The target is chemosensory protein 12.

Target sequence: MVWLLLCFLLFAAGRAEDMTQEDMEFYTRVFEEVDPDFILDNERILTSYLKCFYSEIECNAHAEVVKKSIPNVLATVCGRCSDKQKGIFKYSLNKFIPAHPKDWERILSIYDPTGEAWPKVKEFIES

Starting nanobody, numbered sequentially rather than by an antibody scheme: QVQLVESGGGLVQPGGSLRLSCVASGFTLLEWLNADHGWFRQAPGKEREGLSLIEGLPPSSTSYSDSVKGRFTISRDNAKNTVYLQMNSLKPEDTAVYYCVAILKIDPGRYEYWGQGTQVTVSS

Folding the sequences together gives this model.
């Protein structure tokens, strides 16, 4: 359990030497207290997250963690996610993609430039 | 239900300093991060005065009223769901009840949450 948390923290956030105990507690909350509809249903907030993912503006603390996780989440099809996080991932993309297809294409161009991840992700969210 | 609780008020001499805290409970992480957080005050017989605000959306700009700019500093600690107001160079005119506020602008609404207030008295 502790070993899995340490690996996850090193993967998703900054270096361990740069993180306080408070930062690690905040990071854990990010992965456990997520209502995707709060973001997806609020265009002002969603736009801020998308601009963060495009590196056009600063990210808030939650968006920064999400942004840093995108390459691995796509490449592994949420392979390091809990079952709850996989459910959130699947739900969120099935809502986001039909509503914002051009933004999805842009996310893929940045984070899956070879196109190798998308077919596997698509199969997962459609299952 | 969201609750805001101020602390740190009291009696202080002119020129002194106080640090107010506002602890929030009942917010989800995303509500906390995306709300604007701020401080207001109200002196006896006067209208409520906005003092300072941190915007929720990036770049999370801070703003101050002219009456406190340069003397007061707003900050927040996301891990503790707490907003602070550092008050320096206090004057008798700063005597008031100080309220923290959180303003959440989400579709379809706008939600305001207010604390009960903490008394600050600046007197020799």
């Amino acid at each position: 359990m502790v070993w899995l948390l340490l690996c996850f923290l090193l993967f998703a956030a900054g270096r361990a030497e740069d993180m306080t105990q408070e930062d690690m507690e905040f990071y854990t909350r990010v992965f456990e207290e997520v209502d995707p509809d709060f973001i997806l249903d609020n265009e002002r907030i969603l736009t801020s997250y998308l601009k963060c993912f495009y590196s056009e503006i600063e990210c808030n603390a939650h968006a920064e963690v999400v942004k840093k996780s995108i390459p691995n989440v796509l490449a592994t099809v949420c392979g390091r996610c809990s079952d709850k996080q996989k459910g959130i991932f699947k739900y969120s993309l099935n809502k986001f993609i039909p509503a914002h297809p051009k933004d999805w294409e842009r996310i893929l161009s940045i984070y899956d430039p070879t196109g190798e991840a998308w077919p596997k992700v698509k199969e997962f969210i459609e299952s | 239900q969201v609750q805001l609780v101020e602390s740190g008020g009291g009696l202080v001499q002119p020129g002194g300093s106080l640090r107010l805290s506002c602890v929030a409970s009942g917010f989800t992480l995303l509500e906390w991060l995306n709300a604007d957080h701020g401080w207001f005050r109200q002196a006896p017989g006067k209208e409520r005065e906005g003092l300072s605000l941190i915007e929720g959306l990036p770049p999370s700009s801070t703003s101050y009223s002219d009456s406190v700019k340069g003397r007061f500093t707003i900050s927040r600690d996301n891990a503790k769901n707490t907003v602070y107001l550092q008050m320096n160079s206090l004057k008798p005119e700063d005597t008031a009840v100080y309220y923290c506020v959180a303003i959440l602008k989400i579709d379809p609404g706008r939600y305001e949450y207010w604390g009960q207030g903490t008394q600050v008295t600046v007197s020799s």

Every structure here, like every gain or loss in binding, is a computational estimate rather than a measurement.

## Step 1

Is the nanobody predicted to bind more tightly or more loosely with E31→F + N34→G? Far more loosely. In the starting design, both CDR1 residues lie against target F38, and N34 also meets target I45. The variant cannot be placed reliably, so its contacts cannot show which swap is responsible.

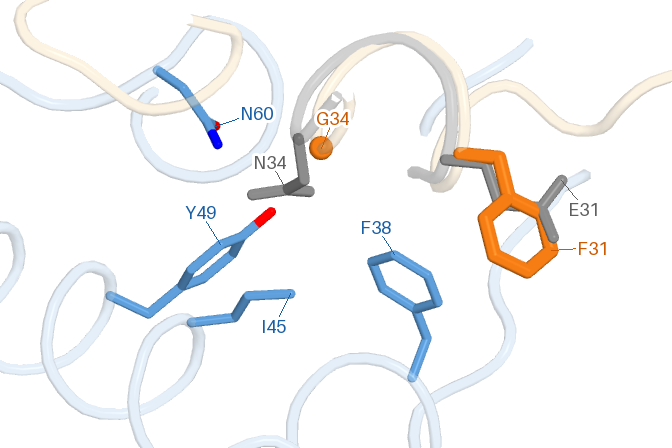
E31→F + N34→G laid onto the earlier pose, with old side chains gray, new ones orange, and target F38, I45, Y49 and N60 blue. Each close-up shows one of several predicted models, with close polar atoms joined by dashes; a bond that most other predictions lack is treated as absent in the text.

## Step 2

Does E31→T + L57→Q weaken or strengthen predicted binding? It weakens it sharply, leaving no trustworthy pose. Beforehand, binder E31 touches target F38, while L57 in CDR2 rests on target R44 and I45. Shortening one side chain or making the other polar could disrupt that packing.

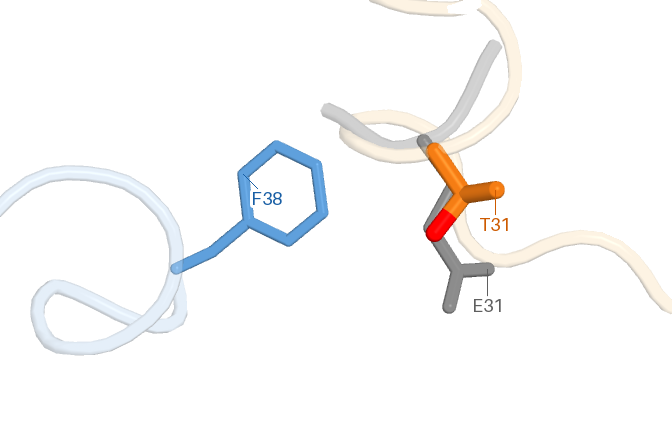
E31→T overlaid on the earlier pose, beside target F38.

## Step 3

Is L30→N likely to harm binding? Yes, the predicted harm is large. Leucine at this CDR1 position nestles among target F38, I39 and H62, whereas the variant has no dependable placement. Asparagine is similar in size, which suggests that its polar amide is what suits this largely hydrophobic patch poorly.

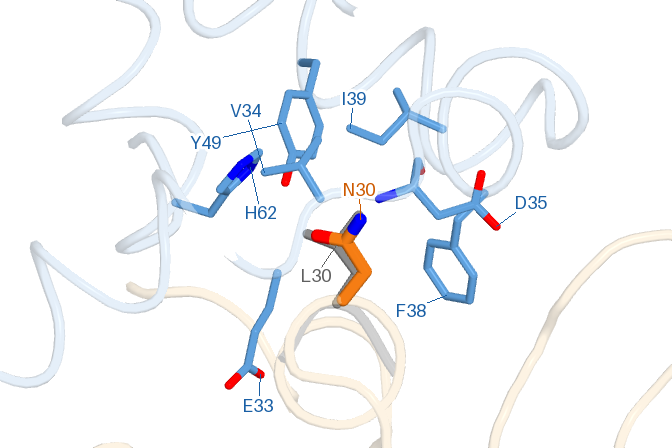
L30→N overlaid on the earlier pose, near target F38, I39 and H62.

## Step 4

Should we expect a tighter or looser hold with P58→S? Tighter, and this becomes the best design so far. In CDR2, proline leans on target E58 and N60; serine instead hydrogen-bonds to target E58, which proline's side chain cannot do.

Its neighbours adjust too, which may help. Binder P59 gains contact with target N60, the backbone of binder S60 hydrogen-bonds to target E58, and binder L57 trades target R44 for S48.

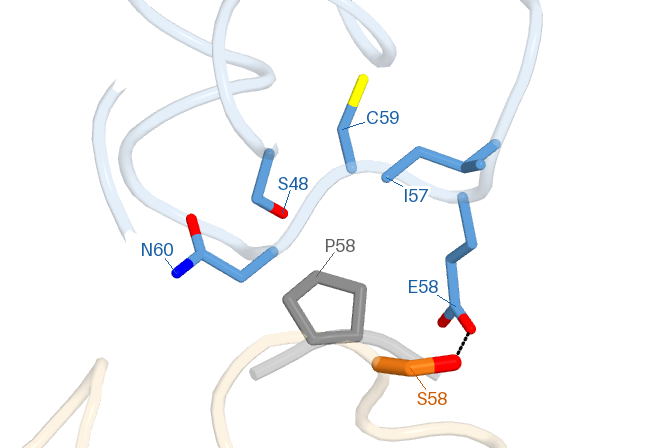
P58→S with target S48, E58 and N60.

## Step 5

Does L30→T strengthen or weaken modelled binding? It weakens it greatly against the best design so far. Binder L30 contacts target F38, I39 and H62, and no convincing pose emerges with threonine. As with asparagine, a more polar residue seems unable to replace leucine's hydrophobic surface.

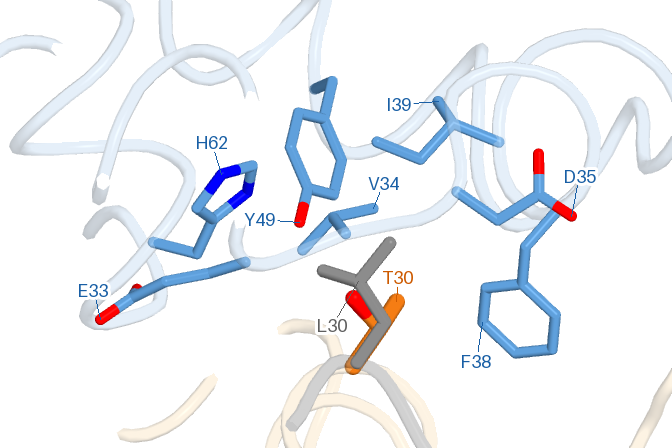
L30→T with target F38, I39 and H62.

## Step 6

Is K105→D + I106→T expected to hurt binding? Yes, and the pair is dropped. In CDR3, aspartate keeps lysine's packing and backbone hydrogen bond with target R44 while removing a positive charge beside it. Threonine keeps isoleucine's contact with target N42 but loses target F38. That hydrophobic loss may outweigh both the charge relief and a new contact between binder L30 and target V34, though the swaps are not tested separately.

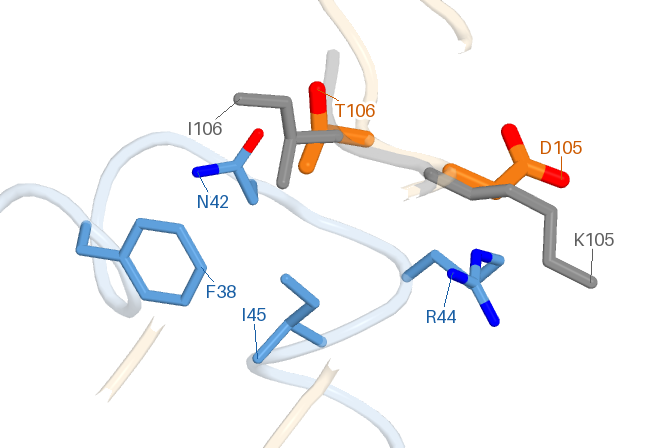
K105→D + I106→T with target F38, N42, R44 and I45.

## Step 7

Does N34→M + G56→L give tighter or looser computed binding? Much looser. Binder N34 packs against target F38 and I45 and hydrogen-bonds to target Y49 and N60. Methionine exchanges these for packing on target N60 and a backbone hydrogen bond with target A61. In CDR2, G56 grazes target N60, while leucine only brushes target A61 and V65.

The whole nanobody shifts, gaining some contacts and losing others. The missing amide, the bulk replacing glycine, or both could be responsible.

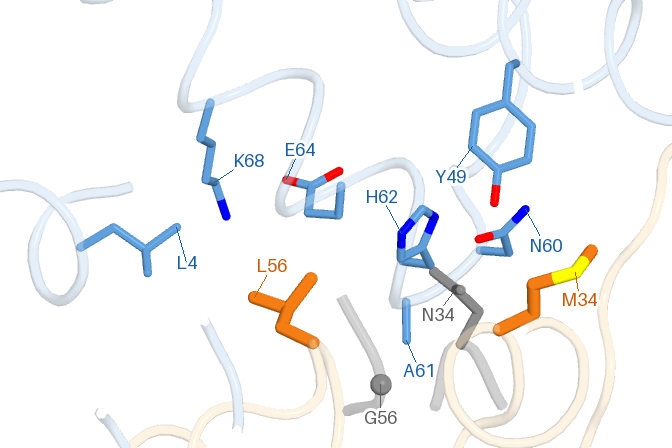
N34→M + G56→L near target Y49, N60 and A61, with the old binder laid onto the new pose.

## Step 8

Does L29→T + K105→Q weaken or strengthen predicted binding? It strengthens it, and both swaps join S58 in the best design so far. In CDR1, leucine's packing on target F26, R29 and V30 gives way to threonine's side-chain and backbone hydrogen bonds with target E33.

Glutamine preserves lysine's contacts with target R44 without the like charge, and adds a backbone hydrogen bond to target N42. Either swap could explain the gain, which comes despite binder L30 losing target I39.

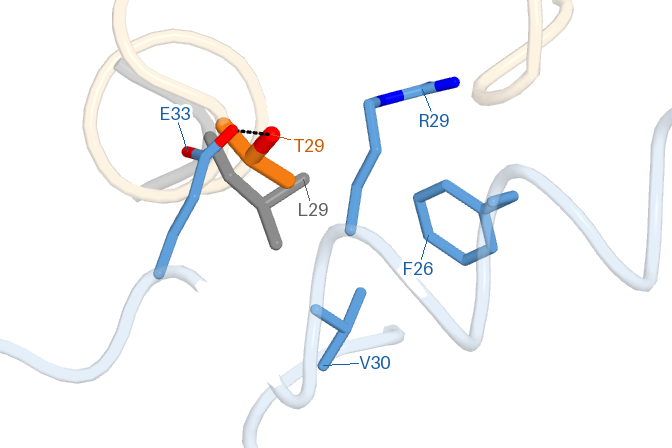
L29→T with target F26, R29, V30 and E33.

## Step 9

Is N34→Q + P59→N likely to damage binding? Yes, severely in the prediction, with no reliable pose. Binder N34 hydrogen-bonds to target Y49 and N60, and P59 in CDR2 sits against target E58 and N60. Glutamine may carry its amide too far out, or losing proline may loosen the loop.

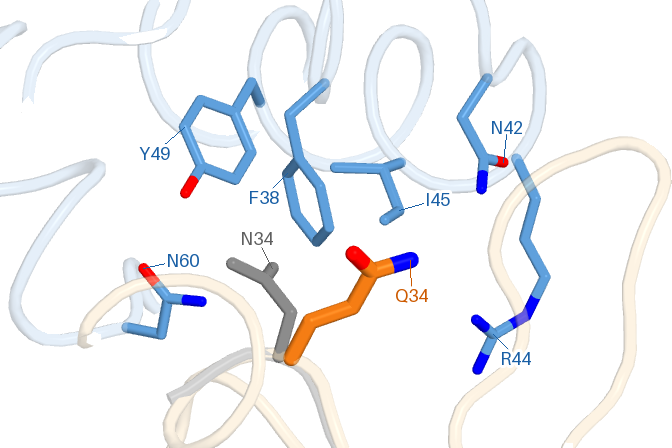
N34→Q overlaid on the earlier pose, near target F38, I45, Y49 and N60.

## Step 10

Is the G56→K variant predicted to bind more tightly or more loosely than the best design so far? Far more loosely. The backbone of binder G56 now hydrogen-bonds to target N60, while the lysine variant has no clear placement. Glycine's small size or backbone freedom may be needed, which would also fit the earlier result with leucine.

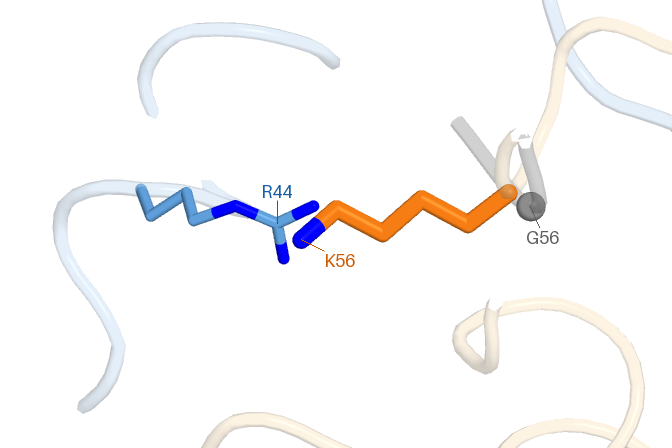
G56→K overlaid on the earlier pose, with target R44.

## Step 11

Does E31→L + L104→K raise or lower computed affinity? It lowers it steeply. Binder E31 rests on target F38, which L104 in CDR3 only skims. Lysine might be unwelcome near that aromatic ring, but without a credible pose the cause stays open.

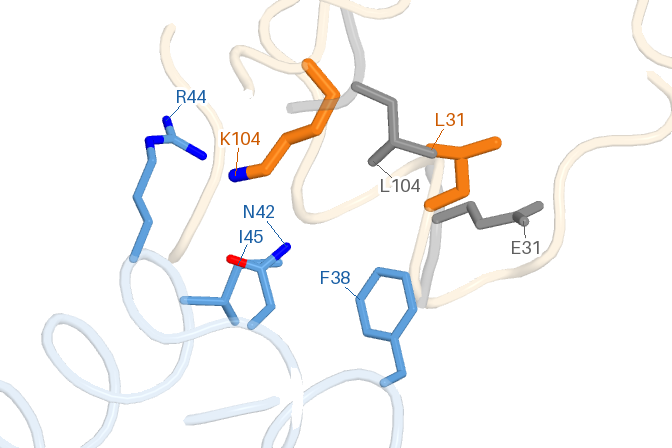
E31→L + L104→K overlaid on the earlier pose, near target F38, N42, R44 and I45.

## Step 12

Is P59→K expected to harm binding? Yes, greatly. Binder P59 fits against target E58 and N60, and the variant cannot be positioned with confidence. Although lysine could in principle pair with the glutamate, proline's compact ring and rigidity appear more valuable, consistent with the earlier asparagine variant.

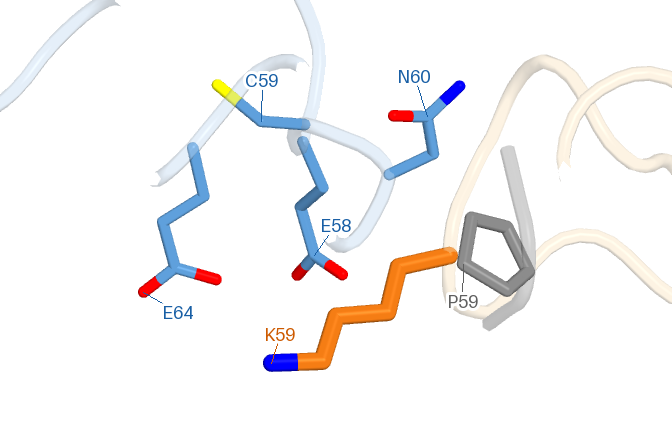
P59→K with target E58, C59, N60 and E64.

## Step 13

Does L30→N + D36→S tighten or loosen the modelled hold? It loosens it drastically, and no dependable pose remains. In CDR1, L30 contacts target F38 and H62, whereas D36 scarcely reaches target R44. L30→N alone caused a large predicted loss earlier, so it probably suffices here.

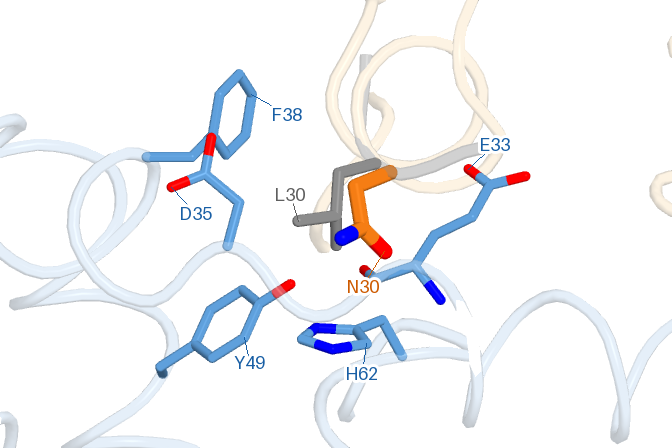
L30→N overlaid on the earlier pose, near target D35, F38 and H62.

## Step 14

Does I106→L + P108→Q weaken or strengthen predicted binding? It strengthens it, and both CDR3 swaps are carried forward. Leucine retains isoleucine's contacts with target F38 and N42. Glutamine lightly touches target N42, where proline had no lasting contact. Between them, binder D107 gains a backbone hydrogen bond to target N42, suggesting that one or both swaps help the loop settle.

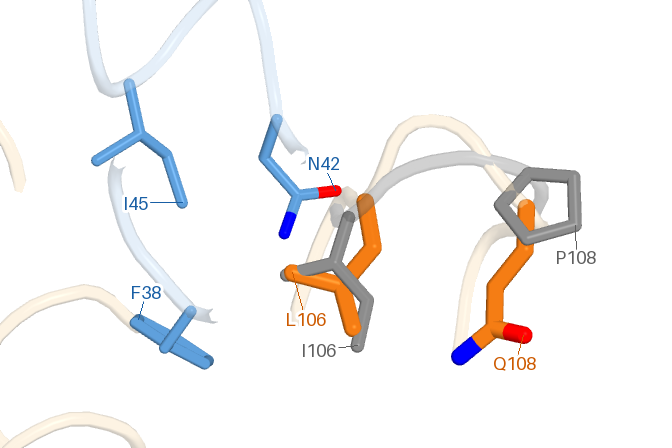
I106→L + P108→Q with target F38, N42 and I45.

## Step 15

Is T29→L + Q105→G likely to impair binding? Yes, predicted binding falls below the best design so far. Leucine keeps contact with target V30 and regains target F26, but gives up threonine's hydrogen bond to target E33. Glycine only grazes target R44 and I45, where glutamine packed against R44. Binder L30 also loses target D35, and binder G56 its bond to target N60. Any of these losses may contribute.

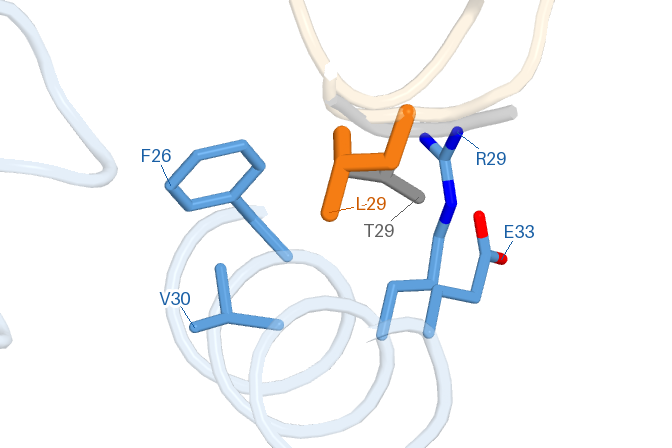
T29→L with target F26, R29, V30 and E33.

## Step 16

Should we expect tighter or looser binding from N34→D + S60→K? Looser, so neither swap is kept. Aspartate retains asparagine's contacts with target F38, I45, Y49 and N60. In CDR2, lysine replaces serine's hydrogen bonds to target E58 with packing and a salt bridge, while binder S58 and P59 lose their hold on that glutamate. The salt bridge may not repay the disrupted network, or aspartate's charge may sit poorly beside hydrophobic residues.

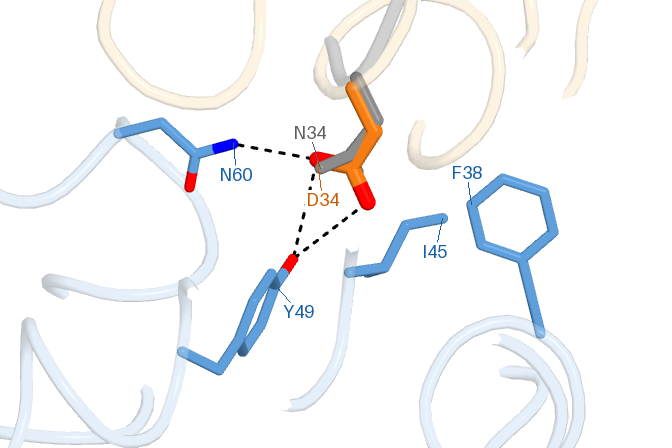
N34→D with target F38, I45, Y49 and N60.

## What this target wants

The best design overall comes from step 14 and carries L29→T + P58→S + K105→Q + I106→L + P108→Q. It is predicted to bind far better than the start, with a confidently modelled interface.

Final sequence: QVQLVESGGGLVQPGGSLRLSCVASGFTTLEWLNADHGWFRQAPGKEREGLSLIEGLSPSSTSYSDSVKGRFTISRDNAKNTVYLQMNSLKPEDTAVYYCVAILQLDQGRYEYWGQGTQVTVSS

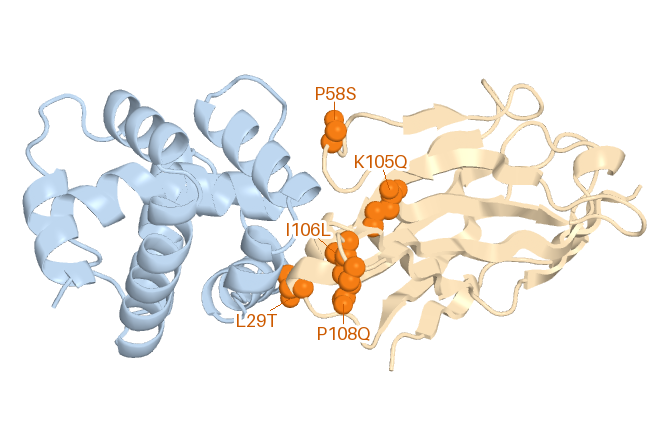
The final complex, with the target pale blue, the binder pale orange and the changed side chains as orange spheres.

The predictions favor hydrophobic packing around target F38, supplied by leucines at binder positions 30 and 106. Alongside it they favor well-placed, uncharged polar side chains: binder T29 facing target E33, N34 reaching target Y49 and N60, and Q105 against target R44. In CDR2, they favor glycine at 56 and a compact S58, P59, S60 stretch against target E58 and N60.

They disfavor polar replacements for binder L30 and lysine at 56 or 59. Every variant altering binder E31 or N34 also fares worse, so both are best retained. The evidence is firmest at positions 30, 56, 58 and 59, where swaps are tested alone; the other preferences are inferred from pairs.